The target is a blue (type 1) copper domain-containing protein from a Gemmatimonadaceae bacterium: MRDVRGAVFTVLLAMSAACNSRAAAPPEQRATRPRPSGPAAQPARGVIHTVFMLLDGEGFRFEPGYLTVNAGDGVRFQMVSGVPHNVAFDEHFIPAGAQPQLAANLAVLGARELAAPVVTTIDSAYVVSTTGLPRGDYLFYCAPHRSLNMHGVLTVR

The starting design is a helical minibinder of 71 residues: QDFAYLFILKEKVGFSNKQIRQTLDAAKELPKLANSEEEFKELLFLYIASSIKAKEYFKKHGIKKFDDIFR

Here is the predicted structure of the unmutated complex.
Amino acid sequence: MRDVRGAVFTVLLAMSAACNSRAAAPPEQRATRPRPSGPAAQPARGVIHTVFMLLDGEGFRFEPGYLTVNAGDGVRFQMVSGVPHNVAFDEHFIPAGAQPQLAANLAVLGARELAAPVVTTIDSAYVVSTTGLPRGDYLFYCAPHRSLNMHGVLTVR
Amino acid sequence: QDFAYLFILKEKVGFSNKQIRQTLDAAKELPKLANSEEEFKELLFLYIASSIKAKEYFKKHGIKKFDDIFR
């Protein structure tokens, strides 16, 4: 049996690292208390839009593959079929300056950088918040299926 | 990385060269998302088993996890 390490990993990381620290204590060149780099996560406050992650006769895809939201809305990415899936963003294909807030909003899901965790269970989902994100187009993709062109565009207005 | 499973996919399951390249591409991405070798194998197996050919072959041969591919 395996725990979902994305969300649980994030929560447990703080507990585990603190307990074992003489090994890794870093380091004391960080003698001042380190601040979390980047901004705080900002939860979705508006409409929640749903994007399905699926495999059907059209292939591996997001449905819809293109959507426009207002900043502050959330996008629920829901696993339907064709596992495994995630949503990831490429820093070269998002609006200038967007990465710190996008990464912060993704981190609460257990993301690594701009890649949200993999989901493998039918109907499992997570919500990506657009709160605090600059206006513009955000290319997203499914990392396991990127070579099969499983990608889309999220426009934040 | 052990590539013996790709030979089985090609020669016994009937994957095309395109499907083999796509599987290799997934095998490059999945370690970045997995937290252990065992999770990587599970995710890769799920990826492979999303193919109709692989799903049918695995059912016929009692293959339920990545390491079973080699039996």

The site consists mostly of target loops, with L55 and F60 contributed by strands. Along binder helix 2, Q22, D25 and E29 rest on target L148, S147 and A143 respectively, L30 meets target P144, and L33 spans target V118 and P144. The backbone of binder K32 hydrogen-bonds to target R112. Binder helix 3 sets L43 against target V118, L46 against target V83 and T120, Y47 against target P84 and H145, and S50 against target F60. All structures and outcomes here are computed predictions, with no affinity measurements behind them.

What does A26I+A34P+E42R+L46F do to the starting design? Predicted affinity falls sharply. With no reliable pose for this design, only the old contacts offer clues. Binder A26 and A34 lie at the edge of contact with target P144 and R112 respectively, L46 fits against target V83 and T120, and E42 has no lasting partner. Added bulk at 26 or 46 may crowd the interface, or proline may distort the loop at 34, but the effects cannot be separated.

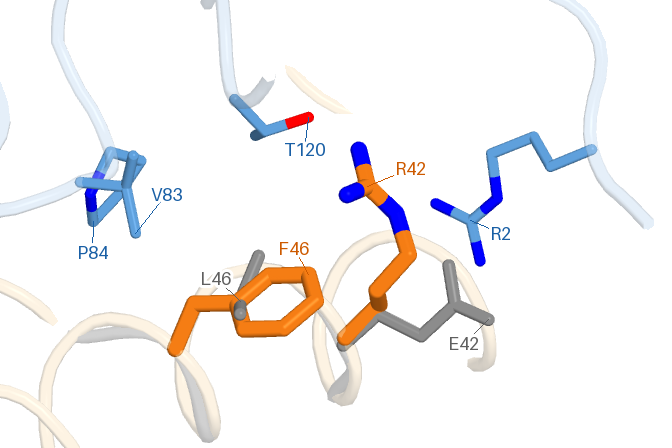
L46F and E42R are overlaid on the earlier pose, with old side chains in gray, new ones in orange and target residues, including V83, P84 and T120, in blue. Each close-up shows one of several predicted models, with close polar atoms joined by dashes; the text counts only contacts that most of the models share.

How does N35E, in the loop after binder helix 2, compare with the start? Predicted binding is much weaker. The asparagine has no steady contact, whereas the glutamate forms a salt bridge with target R112. The binder also shifts on the target, which suggests that this attractive charge pair comes at the expense of the wider fit.

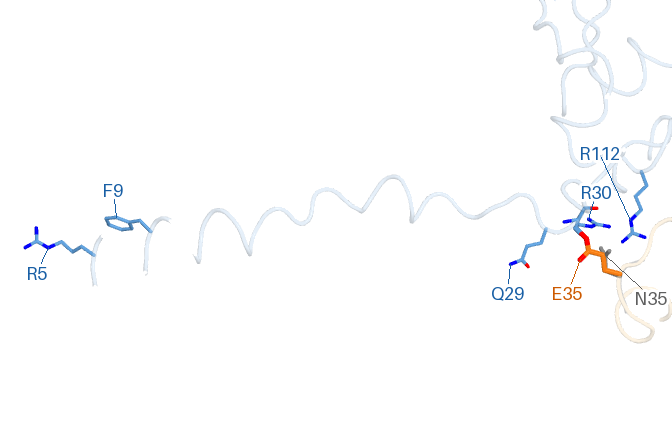
N35E is shown with target R112, R5, F9, Q29 and R30.

What follows from S50N in binder helix 3? Predicted affinity rises, and this becomes the best design so far. Serine touches target F60 and hydrogen-bonds to the backbone of target V83. Asparagine keeps those contacts, reaches target L55 and G82, and adds a hydrogen bond to the G82 backbone. Its longer side chain and amide group seem well suited to this exposed loop backbone, enough to outweigh the contact that binder Y47 loses with target P84.

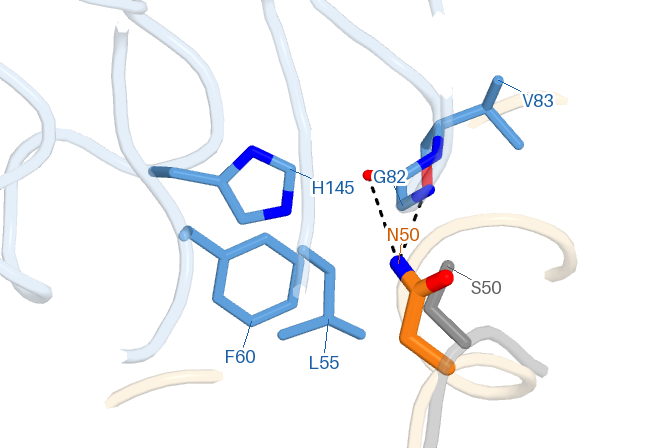
S50N is shown with target L55, F60, G82, V83 and H145.

With N50 carried forward, what is the effect of F7K+L43F+E56K? Predicted binding is stronger, so all three mutations join the best design so far. In binder helix 3, leucine at 43 meets only target V118, while phenylalanine extends to target T120 as well. The broader nonpolar surface is a plausible source of the gain, although binder E29 slips off target A143. Positions 7 and 56, in binder helices 1 and 4, have no steady target contact before or after, but an indirect contribution from the lysines remains possible.

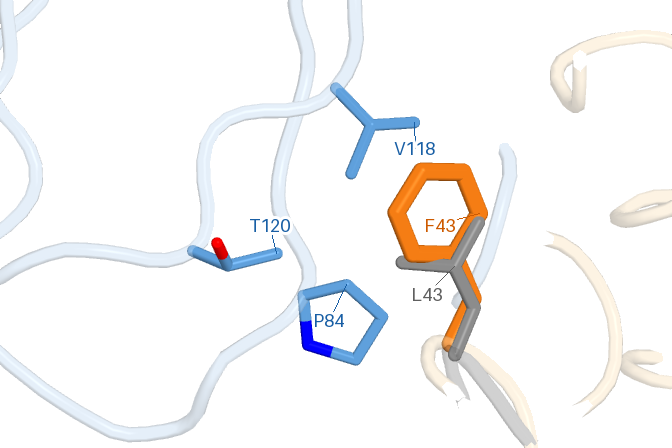
L43F is shown with target P84, V118 and T120.

How does this design respond to Q19E+F43L+N50S+I52P? Its predicted affinity falls a long way. Returning to leucine at 43 gives up that residue's contact with target T120, and returning to serine at 50 gives up target L55 and G82, including the G82 hydrogen bond. Binder positions 19 and 52 stay out of the interface, though proline, which lacks a backbone NH, could disturb helix 4 and add to the loss.

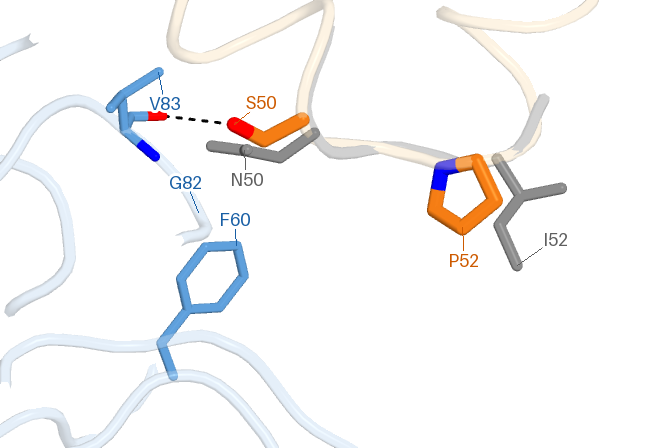
N50S and I52P are shown near target F60, G82 and V83, with the old binder overlaid on the new pose.

What happens with K18I+K28I+K59E, in binder helices 2 and 4? Predicted binding is essentially unchanged, and the mutations are not kept. None of these positions holds a target contact with either side chain. That probably explains why the design tolerates a sizeable loss of positive charge.

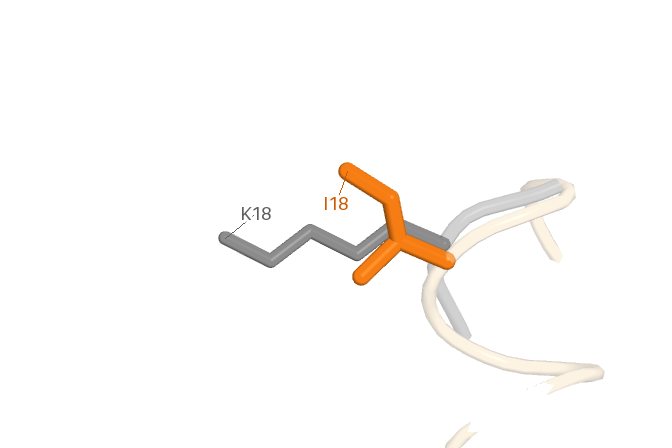
K18I is shown with no target residue near enough to draw.

Where does D25Y+A34Q+F43M leave the design? Predicted binding is weaker. Tyrosine at 25 retains target S147 and adds target R146, while position 34 keeps its hydrogen bond to target R112, which uses the binder's backbone. Methionine at 43 holds target T120 but trades target V118 for P84, and binder L33 loses target P144. A flexible chain may fill this patch less well than a flat ring, though the other mutations could share the blame.

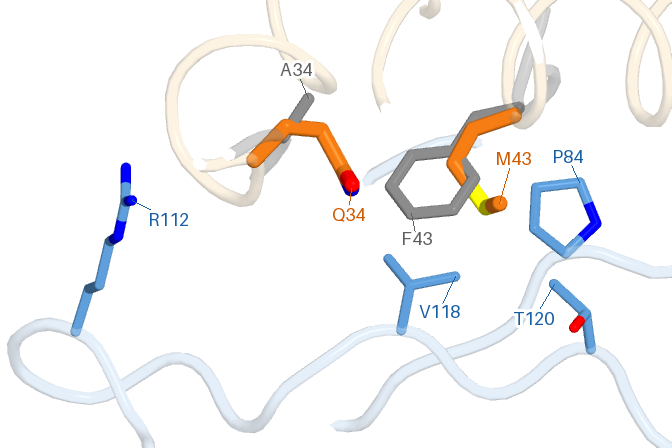
F43M and A34Q are shown with target P84, R112, V118 and T120.

What comes of D2E+D25N+F43L+N50G? There is a large fall in predicted affinity. Binder position 2 stays free of the target, and 25 still rests on target S147. The visible losses are in helix 3, where leucine at 43 no longer reaches target T120 and glycine at 50 only grazes target L55. Without a side chain at 50, the hydrogen bonds to target G82 and V83 disappear, probably accounting for much of the damage.

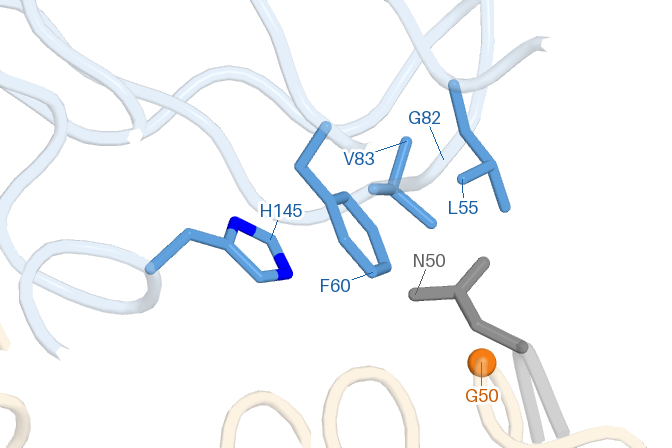
N50G is shown with target L55, F60, G82, V83 and H145.

Does R71Q, at the binder's C-terminus, alter the prediction? Predicted affinity holds about level, and arginine stays. Neither residue makes a lasting contact with the target, so this side chain's charge appears to matter little.

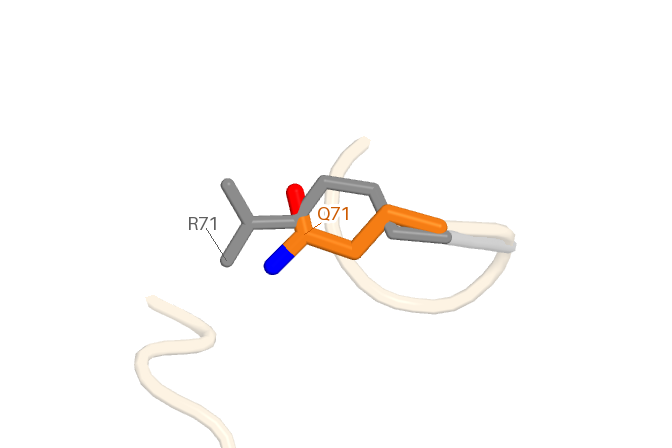
R71Q is shown with the old binder overlaid on the new pose and no target residue in range.

How does N35T+F43L+L46R fare? Predicted binding is far weaker, and the binder cannot be placed with confidence. In the best design so far, N35 hydrogen-bonds to target R112, F43 covers target V118 and T120, and L46 sits on target V83 and T120. Arginine at 46 would bring a charge against a largely nonpolar patch, a likely penalty. Threonine may also miss the loop hydrogen bond, and leucine at 43 has covered less surface in earlier designs.

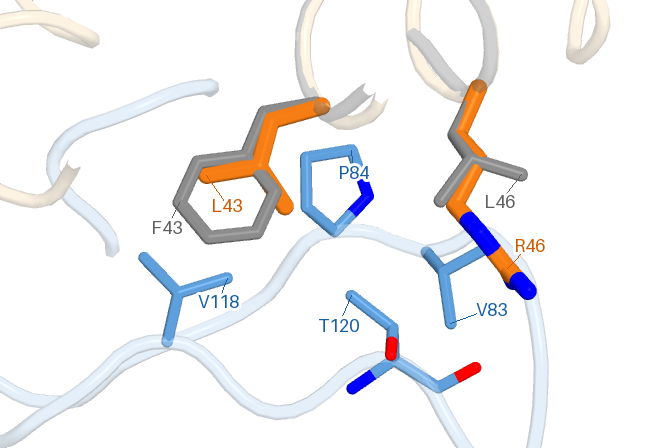
L46R and F43L are overlaid on the earlier pose beside target V83, P84, V118 and T120.

What does N50Y do on its own? Predicted affinity falls steeply. Tyrosine leans on target V83 but loses the hydrogen bonds to the target backbone and the contacts with target L55, F60 and G82. Binder L33 also comes away from target P144. Taken with serine and glycine, this suggests that position 50 needs a polar group at a particular reach, which the small residues fall short of and tyrosine overshoots.

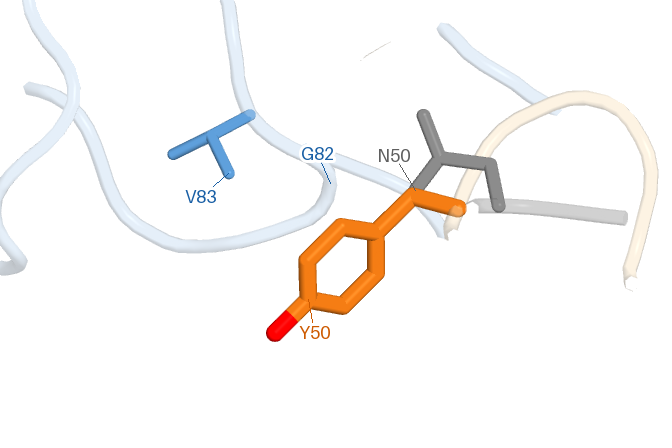
N50Y is shown beside target G82 and V83, with the old binder overlaid on the new pose.

What is the result of Q22K+L33F+N50G? The design has much weaker predicted binding. No dependable pose emerges, but each mutation alters an interface residue: Q22 lies on target L148, L33 on target V118 and P144, and N50 along the target's G82 and V83 backbone. Glycine again removes the amide and is a reasonable suspect, although the charge at 22 and the ring at 33 may also contribute.

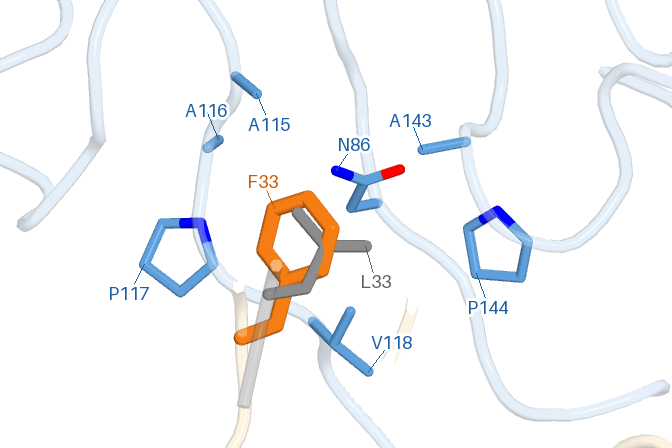
L33F is shown with target residues including N86, A115, V118 and P144.

What should be expected from L30W+L33Y+L46K+Y47Q, across binder helices 2 and 3? Predicted affinity falls heavily, and the pose is uncertain. The original residues form a mostly hydrophobic face over target V83, P84, V118, T120, P144 and H145. Large rings at 30 and 33 may not fit, while lysine and glutamine replace nonpolar surface with groups that prefer water. No single mutation can be assigned the loss.

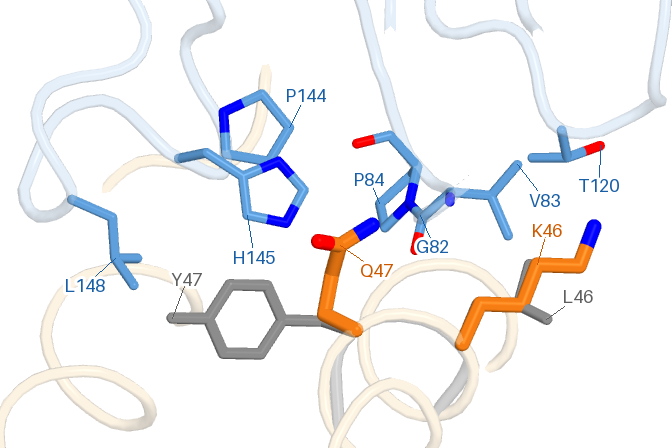
Y47Q and L46K are overlaid on the earlier pose among target residues including V83, P84, T120 and H145.

How does A26L, in binder helix 2, work out? Predicted binding becomes much weaker. Alanine only brushes target P144, and leucine makes fuller contact with it. However, the pose moves, separating binder D25 from target S147, L30 from target P144 and N50 from target L55. The larger side chain seems to act as a wedge, a reading that also fits the earlier design containing A26I.

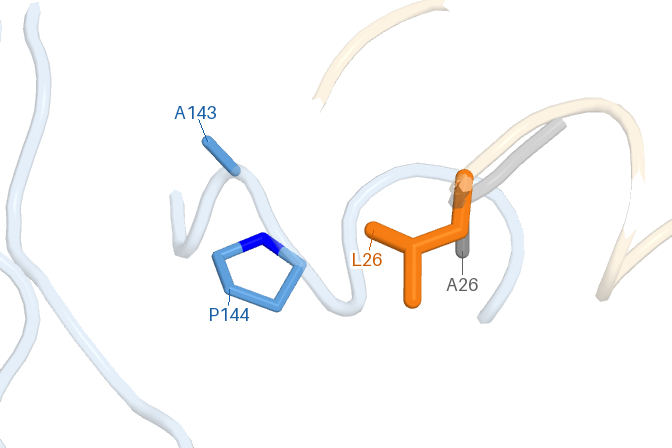
A26L is shown near target A143 and P144, with the old binder overlaid on the new pose.

What effect does Y5F+L30I+P31A+F40Y have? Predicted affinity rises, making this the best design so far. Isoleucine at 30 keeps the contact with target P144, while alanine at 31 gives up proline's marginal touch on target R112. Nearby, binder E29 regains target A143 and L33 loses target P144. Positions 5 and 40 have no steady target partner either way. Replacing proline may let helix 2 settle more favorably, but the contacts do not clearly explain the gain, and no mutation is tested alone.

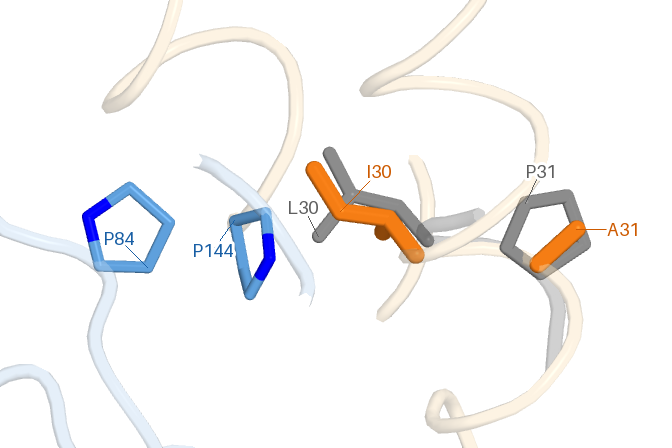
L30I and P31A are shown with target P84 and P144.

With those four mutations in place, what does L24K+K59E+K64T do? Predicted binding stays about the same, and the design is set aside. These binder positions, in helix 2, helix 4 and a loop, make no steady target contact before or after, so their changes in charge probably have little bearing on the interface.

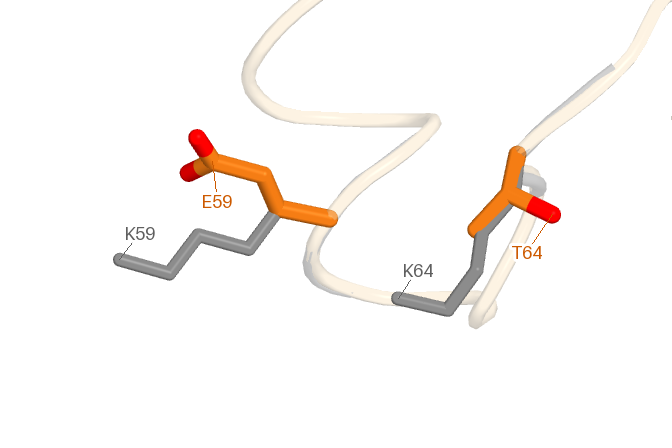
K64T and K59E are shown with the old binder overlaid on the new pose and no target residue close by.

How does D25E+E29D+L33A+A34N compare with the best design so far? Predicted affinity falls markedly, and no trustworthy pose is found. Beforehand, binder D25, E29 and L33 meet target S147, A143 and V118 respectively, and the A34 backbone hydrogen-bonds to target R112. Alanine at 33 would remove much of a hydrophobic contact, while the acidic swaps preserve charge but change reach. These are plausible causes, and an effect of A34N cannot be excluded.

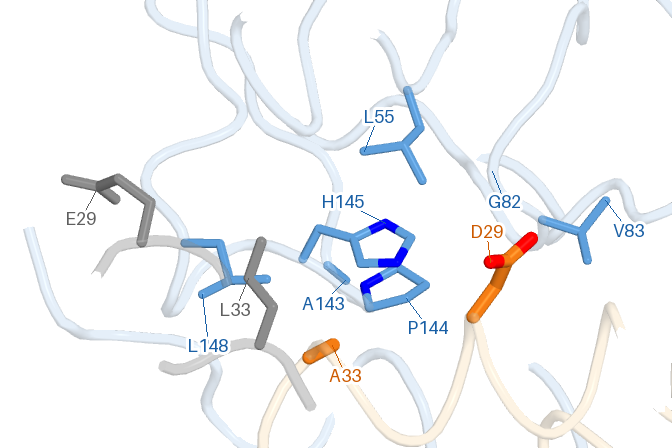
L33A and E29D are shown with target residues including V83, A143, P144 and H145.

The best design overall is Y5F+F7K+L30I+P31A+F40Y+L43F+S50N+E56K, with a confidently modelled interface and far stronger predicted binding than the start: QDFAFLKILKEKVGFSNKQIRQTLDAAKEIAKLANSEEEYKEFLFLYIANSIKAKKYFKKHGIKKFDDIFR

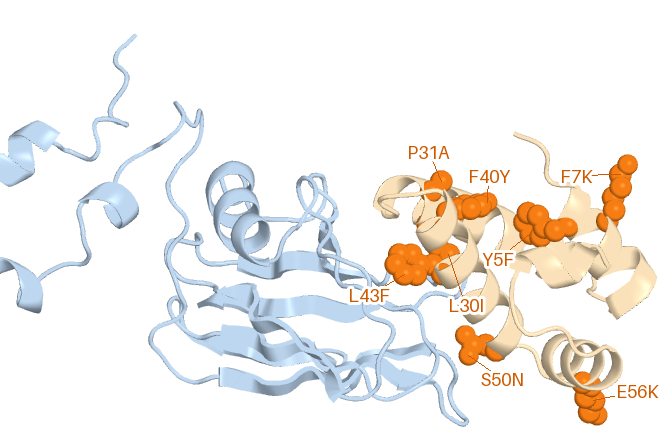
The whole final complex is shown with the target in pale blue, the binder in pale orange and the side chains that differ from the start as orange spheres.

Against this target, the predictions favor two helices that combine a fitted hydrophobic face with well-placed hydrogen bonds. The clearest preference is for asparagine at binder position 50, bonding to the backbone of target G82 and V83 while resting on target L55 and F60. Evidence from combined mutations supports phenylalanine at 43 over target V118 and T120, leucine at 46 over target V83 and T120, and tyrosine at 47 among target P84, P144, H145 and L148.

On binder helix 2, the predictions favor a small residue at 26 and medium aliphatic side chains at 30 and 33, facing target P144 and V118. Binder Q22, D25 and E29 line the target's A143 to L148 loop, while N35 and the backbones of K32 and A34 hydrogen-bond to target R112. The predictions disfavor bulk at 26, glutamate at 35, and either a very small or an aromatic residue at 50. Less certainly, they also disfavor positive charge at 46 and a large change in size at 33. Charge changes away from the interface are generally tolerated, and a new contact offers little when it displaces the rest of the binder.